The target is the Apple domain-containing protein of Toxocara canis.

Target sequence: MCSAFASLLDCYNFYAGYYLLRSGNVIIPHVESVDSCLQKCANAEELYGFICRSVMVENKRNNCVLSKWDRLSRPDRFMRSNKFHINYYERICDLEQVCN

Starting nanobody (VHH), numbered sequentially along the chain: QVQLVESGGGLVQAGGSLRLSCAASRSLSDFESIGWYRQAPGKQRELVADIISSGKTFYADSVKGRFTIARDNAKNTAYLQMNSLKPEDTAVYYCNALLKSFFTNELWGQGTQVTVSS

Co-folded model of the target and the binder:
Amino acid sequence: MCSAFASLLDCYNFYAGYYLLRSGNVIIPHVESVDSCLQKCANAEELYGFICRSVMVENKRNNCVLSKWDRLSRPDRFMRSNKFHINYYERICDLEQVCN
Amino acid sequence: QVQLVESGGGLVQAGGSLRLSCAASRSLSDFESIGWYRQAPGKQRELVADIISSGKTFYADSVKGRFTIARDNAKNTAYLQMNSLKPEDTAVYYCNALLKSFFTNELWGQGTQVTVSS
Repeated sequence: MCSAFASLLDCYNFYAGYYLLRSGNVIIPHVESVDSCLQKCANAEELYGFICRSVMVENKRNNCVLSKWDRLSRPDRFMRSNKFHINYYERICDLEQVCN
Repeated sequence: QVQLVESGGGLVQAGGSLRLSCAASRSLSDFESIGWYRQAPGKQRELVADIISSGKTFYADSVKGRFTIARDNAKNTAYLQMNSLKPEDTAVYYCNALLKSFFTNELWGQGTQVTVSS
């Protein structure tokens, strides 16, 4: 059962200052936390109809960007920016194990 | 306010060529990325070609070798050269840009129709 932030976050690798260019599928503005964003990715098939592979969090504006892509599927778009104030989280666990 | 204005669409026979233009109301150096999407009736919008701030280009597999994206910084204009056009290329083509300072702010043009007759 998905029970804690540590458990959910342990299903992601973290890359500070990175993003996937033009790879966002759903943008969720004004998220309350990184954990909320990661949980929406874990549930994205039910919520949005796609399997979420990665998440980008724009800290200054609290934007959550869910993506069906990751570094393996779009390696040429994995880029670093000091201007977006953005972090990249990449799924490494089964999508269905988060909260059931 | 940033505006993107497309031009150069039209009707062309299969095998022909068109060049689309996207004129920006500000310097192209303000963009992390400028590119082209297309949408045929009843189809999902798809990324066709993209050029990023470093000058690196990306193309959809369906257009590689036939389409070329370029930019002219002096004219604040991006171009999509479309050669060897096929009926399957028939769509509305949209210019799109991503500003360097705002990751989630995608700017869209109004679209220009390209129709390729057999």

All structures and outcomes described here are computed predictions, not laboratory measurements.

## Variant 1: positions 32 and 50

The binder's Glu32, in CDR1, rests against target Phe84, while its Asp50, in CDR2, forms salt bridges with target Arg22 and Arg77. What happens with p.Glu32Leu and p.Asp50Trp?

Result: The pair is expected to hurt badly, and the starting design remains the incumbent. No reliable binding pose emerges. Replacing an acid between two arginines with a bulky ring is a plausible cause, though neither substitution is tested alone.

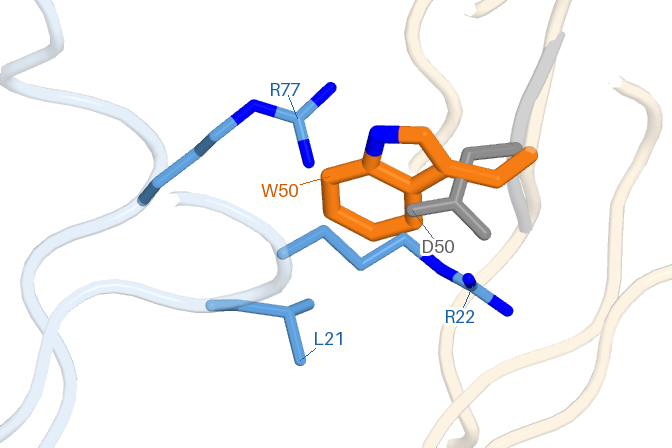
Substitution p.Asp50Trp is laid onto the earlier pose, with the old side chain gray, the new one orange, and target Leu21, Arg22 and Arg77 blue. Here and below, any dashes link polar atoms that lie close in one sampled model; the text goes by what most predictions agree on, which may be fewer bonds.

## Variant 2: positions 98 and 101

In CDR3, Leu98 only grazes target Leu21, Arg22 and Phe84, and Ser101 grazes target Arg61, Lys83 and Phe84. How do p.Leu98Ile and p.Ser101Glu fare?

Result: The modelled interaction gets stronger, and this variant becomes the incumbent. Ile98 settles against target Arg22, Glu101 stays peripheral, and binder Thr104 gains a hydrogen bond to target Glu58. The loop may sit better overall, but either substitution could be responsible.

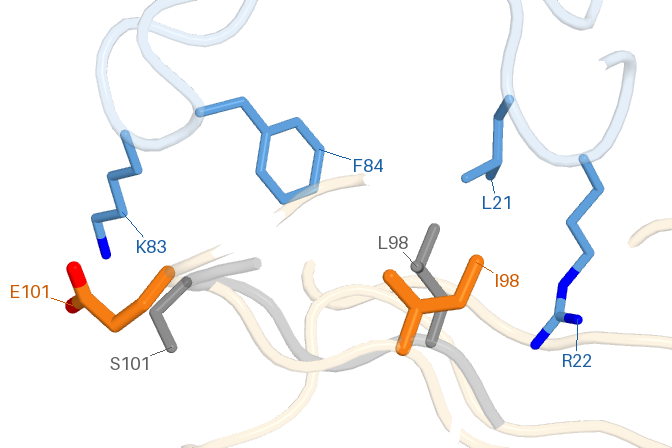
Substitutions p.Leu98Ile and p.Ser101Glu appear with target Leu21, Arg22, Lys83 and Phe84.

## Variant 3: position 58

The CDR2 ring of Phe58 lies against target Asp76, Arg77 and Met79. What does p.Phe58Ile, which keeps the position hydrophobic, do?

Result: The modelled interaction gets much weaker, so Phe58 stays. Isoleucine merely brushes target Asp76, and the salt bridge from binder Asp50 to target Arg77 is among the other losses. The broad ring probably supplies reach that a short, branched side chain lacks.

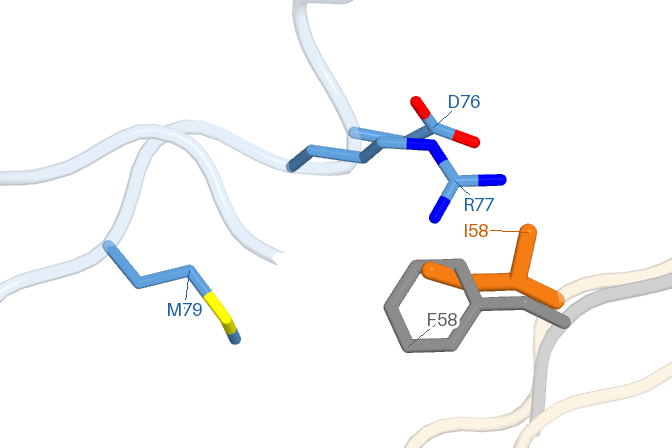
Substitution p.Phe58Ile is shown beside target Asp76, Arg77 and Met79.

## Variant 4: positions 33 and 99

Ser33 in CDR1 contacts target Leu21 and hydrogen-bonds to target Arg22, while Leu99 in CDR3 hardly reaches target Phe84. What follows from p.Ser33Gly and p.Leu99Phe?

Result: These substitutions are expected to hurt and are dropped. Gly33 loses the hydrogen bond and the packing, and Phe99 engages the target no more than leucine does. The missing serine side chain is the likelier explanation.

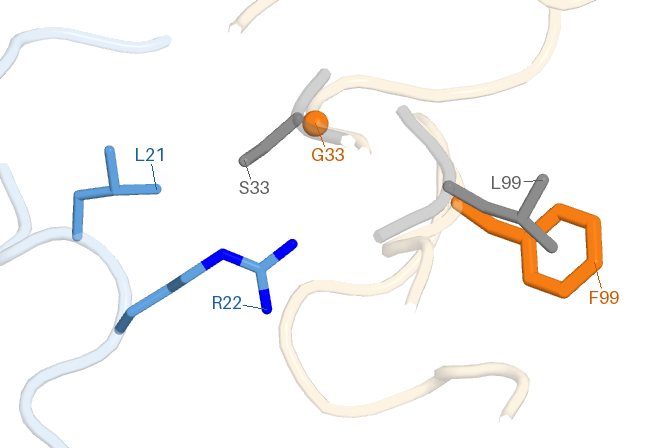
Substitutions p.Ser33Gly and p.Leu99Phe are drawn with target Leu21 and Arg22.

## Variant 5: positions 35, 97 and 100

Gly35 in CDR1 and Ala97 in CDR3 both skim target Arg22. Binder Lys100 lies against target Lys83, a like charge. How does the design respond to p.Gly35Arg, p.Ala97Leu and p.Lys100His?

Result: The modelled interaction gets far weaker, and the incumbent stands. The binder can no longer be placed with confidence. Larger side chains, one of them positive, may crowd and repel target Arg22.

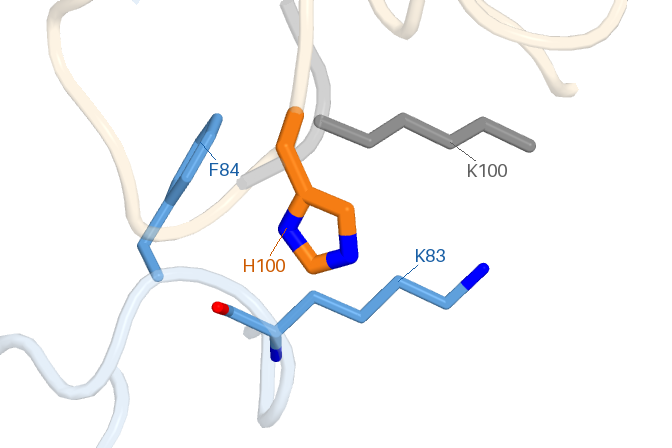
Substitution p.Lys100His is overlaid on the earlier pose near target Lys83 and Phe84.

## Variant 6: position 102

Phe102 in CDR3 leans on target Arg61. What comes of exchanging the ring for an acid with p.Phe102Glu?

Result: This substitution is expected to help and is carried forward. Glu102 keeps the contact with Arg61 and adds a salt bridge, so charge pairing is the likely benefit. Binder Ile98 also gains contact with target Phe84, although binder Glu32 loses a hydrogen bond to target Tyr19.

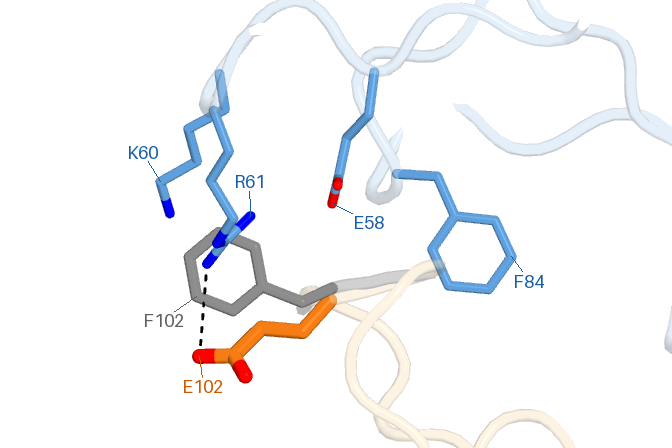
Substitution p.Phe102Glu appears among target Glu58, Lys60, Arg61 and Phe84.

## Variant 7: positions 35, 100 and 103

Binder Gly35 skims target Arg22, and binder Lys100 now only brushes target Lys83 and Phe84. Phe103 in CDR3 nestles among target Tyr19, Met56, Val65, Phe84 and Ile86. What do p.Gly35Ala, p.Lys100Ala and p.Phe103Tyr do together?

Result: A stronger modelled interaction makes this the new incumbent. Ala35 presses against target Arg22, and Ala100 has no steady contact. Tyr103 keeps the hydrophobic contacts and adds a hydrogen bond to the backbone of target Leu20. Filling a small gap, removing a like charge and adding a hydroxyl could each contribute.

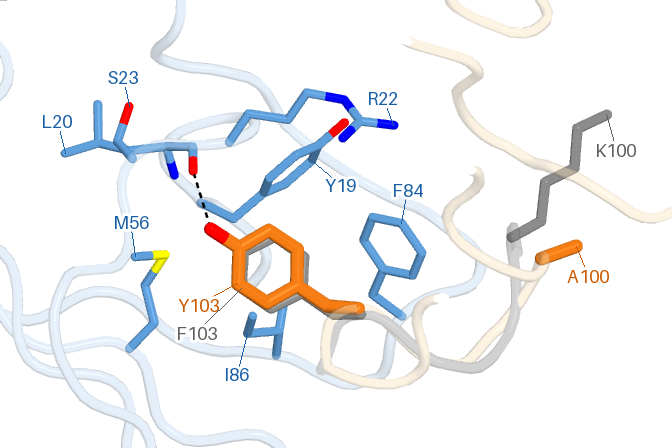
Substitutions p.Phe103Tyr and p.Lys100Ala are shown with target Tyr19, Leu20, Arg22, Ser23, Met56, Phe84 and Ile86.

## Variant 8: positions 52 and 99

Ile52 in CDR2 touches target Leu21 and Met79, whereas binder Leu99 sits at the fringe of target Phe84. What is the effect of p.Ile52Val and p.Leu99Asp?

Result: The pair is expected to help, and both join the incumbent. Val52 keeps Leu21 but gives up Met79, and Asp99 remains marginal. Binder Thr104 gains a backbone hydrogen bond to target Glu58, though binder Glu102 now lies near that same acid. These contacts do not clearly explain the gain.

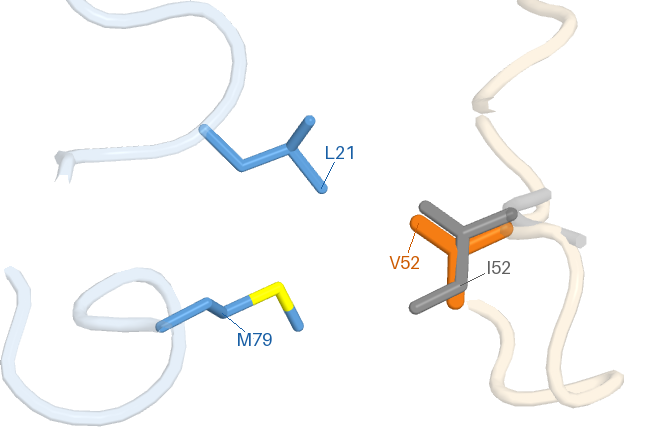
Substitution p.Ile52Val is drawn beside target Leu21 and Met79.

## Variant 9: positions 100, 101 and 103

Binder Ala100 and Glu101 make glancing contacts around target Lys83 and Phe84, while binder Tyr103 fills the hydrophobic patch and bonds to target Leu20. Where do p.Ala100Met, p.Glu101Val and p.Tyr103Ile lead?

Result: The modelled interaction gets much weaker, and none is kept. Met100 reaches target Lys83 and Val101 stays peripheral, but Ile103 loses target Leu20, Met56 and Val65. Isoleucine probably underfills the patch, although its effect is not isolated.

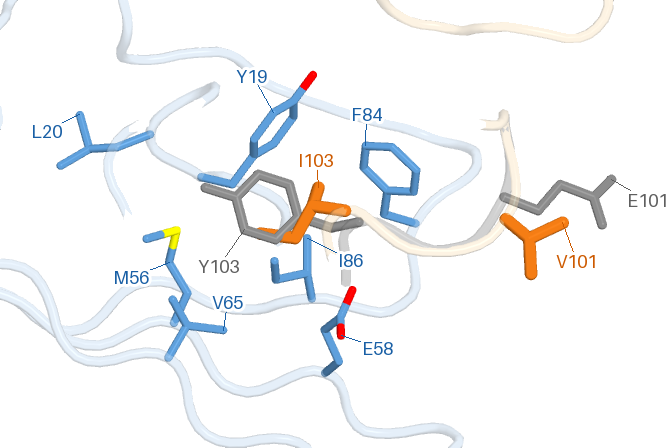
Substitutions p.Tyr103Ile and p.Glu101Val appear with target Tyr19, Leu20, Met56, Glu58, Val65, Phe84 and Ile86.

## Variant 10: positions 101 to 103

In CDR3, Glu101 scarcely meets the target, Glu102 pairs with target Arg61, and Tyr103 hydrogen-bonds to target Leu20 and Glu58. What about p.Glu101Gly, p.Glu102Leu and p.Tyr103Phe?

Result: Together they are expected to hurt greatly, leaving the incumbent in place. Leu102 touches Arg61 without a salt bridge, and Phe103 keeps most of the packing but neither hydrogen bond. These polar losses probably matter, and glycine may also loosen the loop.

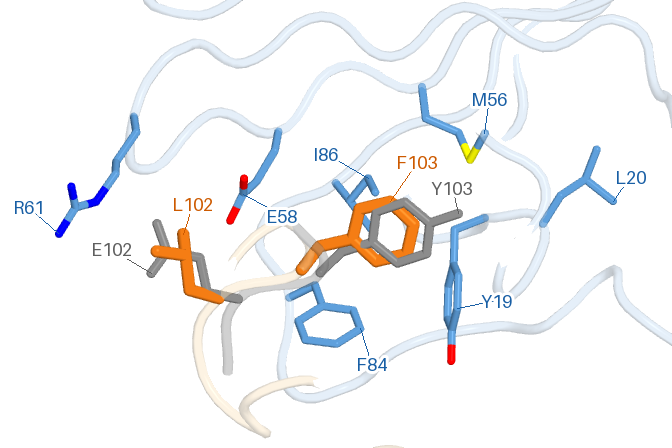
Substitutions p.Tyr103Phe and p.Glu102Leu are shown with target Tyr19, Leu20, Met56, Glu58, Arg61, Phe84 and Ile86.

## Variant 11: positions 58 and 98

Binder Phe58 now spans target Leu21, Asp76, Arg77 and Met79, and binder Ile98 contacts target Arg22 and Phe84. What happens when p.Phe58Tyr and p.Ile98Thr put a hydroxyl at each position?

Result: The modelled interaction gets far weaker, so both are discarded. Tyr58 hydrogen-bonds to the backbone of Asp76 but leaves Leu21 and Met79, while Thr98 only grazes Arg22. The new bond apparently cannot repay the lost hydrophobic contact.

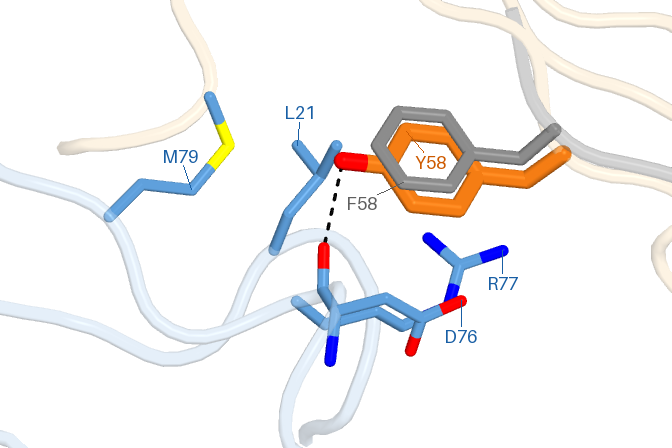
Substitution p.Phe58Tyr is drawn with target Leu21, Asp76, Arg77 and Met79.

## Variant 12: positions 33 and 103

Binder Ser33 hydrogen-bonds to target Arg22 through both side chain and backbone, and binder Tyr103 bonds to the backbone of target Leu20. What if p.Ser33Ala and p.Tyr103Phe remove both hydroxyls?

Result: This is expected to hurt severely, and the incumbent is unchanged. Those bonds vanish, as does one from binder Tyr37 to Arg22, although Phe103 still occupies the patch. At least one hydroxyl seems important, but the pair does not reveal which.

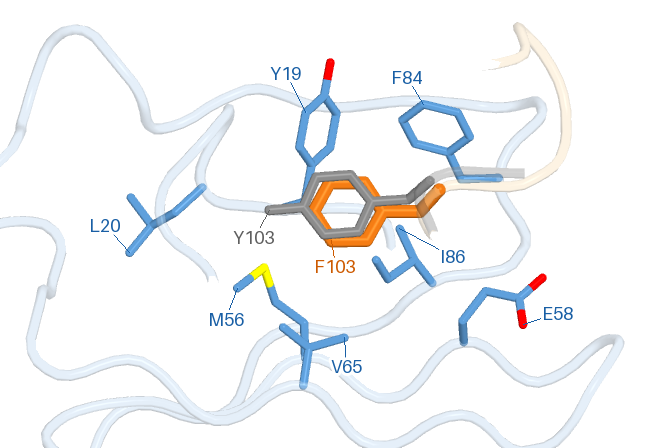
Substitution p.Tyr103Phe appears among target Tyr19, Leu20, Met56, Glu58, Val65, Phe84 and Ile86.

## Variant 13: positions 33, 34 and 102

In CDR1, Ser33 bonds to target Arg22 and Ile34 just brushes it, while binder Glu102 pairs with target Arg61. How do p.Ser33Met, p.Ile34Met and p.Glu102Arg turn out?

Result: With a much weaker modelled interaction, the variant is set aside. Met33 touches target Tyr19, Leu21, Arg22 and Phe84 but loses the hydrogen bonds, and Met34 stays marginal. Arg102 puts a positive charge beside Arg61. Repulsion and lost bonds plausibly outweigh the extra packing.

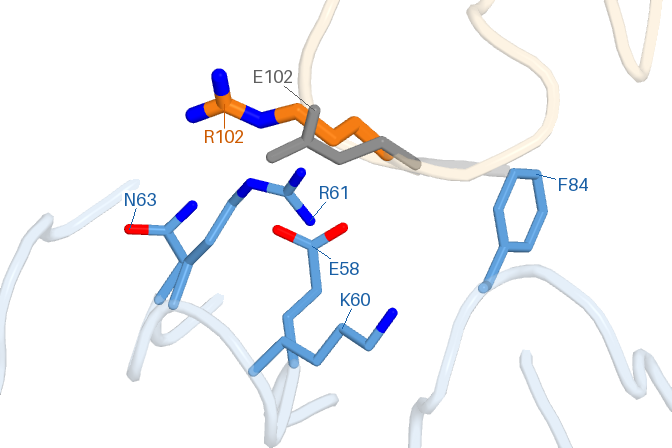
Substitution p.Glu102Arg is shown near target Glu58, Lys60, Arg61, Asn63 and Phe84.

## Variant 14: position 101

Binder Glu101 lightly touches target Glu58, Lys83 and Phe84. What does p.Glu101Met do?

Result: The modelled interaction is essentially unchanged, and the incumbent keeps Glu101. Methionine rests against Lys83 to no evident advantage, which suggests that this peripheral position does not depend on its charge.

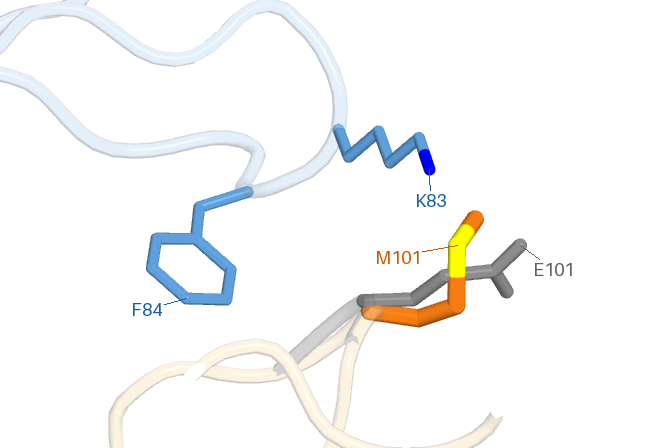
Substitution p.Glu101Met is drawn beside target Lys83 and Phe84.

## Variant 15: position 103

The binder's Tyr103 contacts target Tyr19, Leu20, Met56, Val65, Phe84 and Ile86. How does p.Tyr103Asp fare?

Result: It is expected to hurt badly and is not adopted. Asp103 makes only a backbone hydrogen bond to target Arg61, and binder Glu102 loses its salt bridge. A short, charged side chain probably cannot cover this hydrophobic surface and may unsettle the loop.

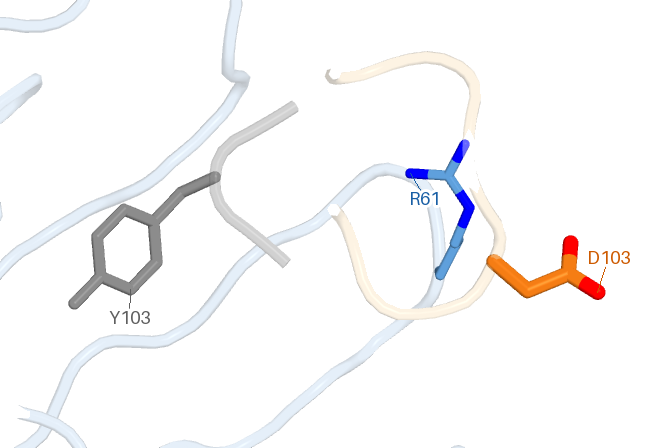
Substitution p.Tyr103Asp appears with target Arg61, the old binder laid onto the new pose.

## Variant 16: positions 58 and 103

Binder Phe58 covers target Leu21, Asp76, Arg77 and Met79, and binder Tyr103 occupies the hydrophobic patch beside target Glu58. What follows from p.Phe58Tyr and p.Tyr103Arg?

Result: The modelled interaction gets far weaker, and the incumbent holds. Tyr58 retains only Arg77. Arg103 forms a salt bridge with target Glu58 but loses target Leu20, Met56, Val65 and Ile86. Reduced packing at both sites likely costs more than the charge pair provides.

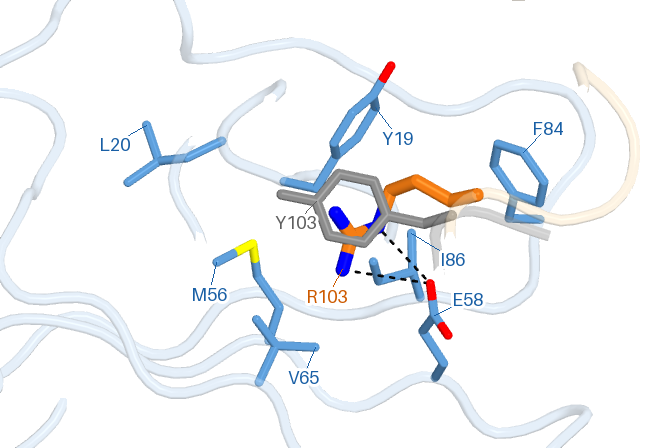
Substitution p.Tyr103Arg is shown with target Tyr19, Leu20, Met56, Glu58, Val65, Phe84 and Ile86.

## What the predictions favor

The best design is variant 8, whose predicted interaction is far stronger than the starting design's and whose interface is modelled with confidence. It carries p.Gly35Ala, p.Ile52Val, p.Leu98Ile, p.Leu99Asp, p.Lys100Ala, p.Ser101Glu, p.Phe102Glu and p.Phe103Tyr.

Final sequence: QVQLVESGGGLVQAGGSLRLSCAASRSLSDFESIAWYRQAPGKQRELVADIVSSGKTFYADSVKGRFTIARDNAKNTAYLQMNSLKPEDTAVYYCNAIDAEEYTNELWGQGTQVTVSS

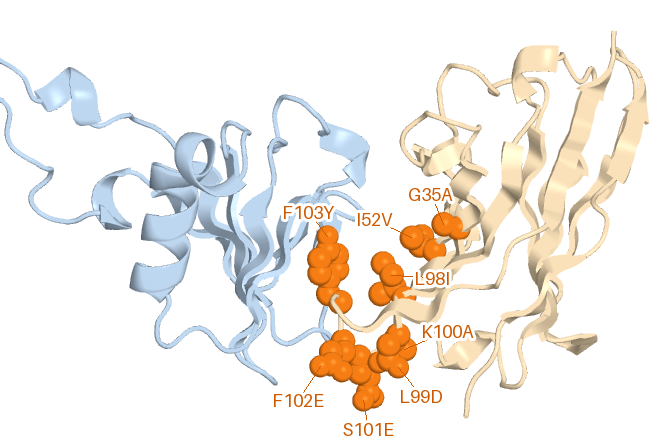
The final complex shows the target in pale blue and the binder in pale orange, with side chains that differ from the start as orange spheres.

The predictions favor a close-fitting site around target Arg22. The binder supplies an acid at Asp50, which also pairs with target Arg77, hydrogen bonds from Ser33, Tyr37 and Asn96, and nonpolar contact from Ala35, Leu47 and Ile98.

They also favor two aromatic anchors on the binder: phenylalanine at 58, across target Leu21, Asp76, Arg77 and Met79, and tyrosine at 103, filling the hydrophobic patch while bonding to the backbone of target Leu20. Nearby, glutamate at binder position 102 complements target Arg61, and binder Thr104 hydrogen-bonds to target Glu58 and Asn63. Binder positions 99 to 101 touch little and appear less constrained.

The clearest thing to avoid is trading either aromatic anchor for a smaller, nonaromatic side chain. Combined substitutions also argue, less directly, against tyrosine at binder position 58, a polar residue at 98, bulk at 35, 50 or 97, positive charge at 102 or 103, and giving up the hydrogen bonds of Ser33.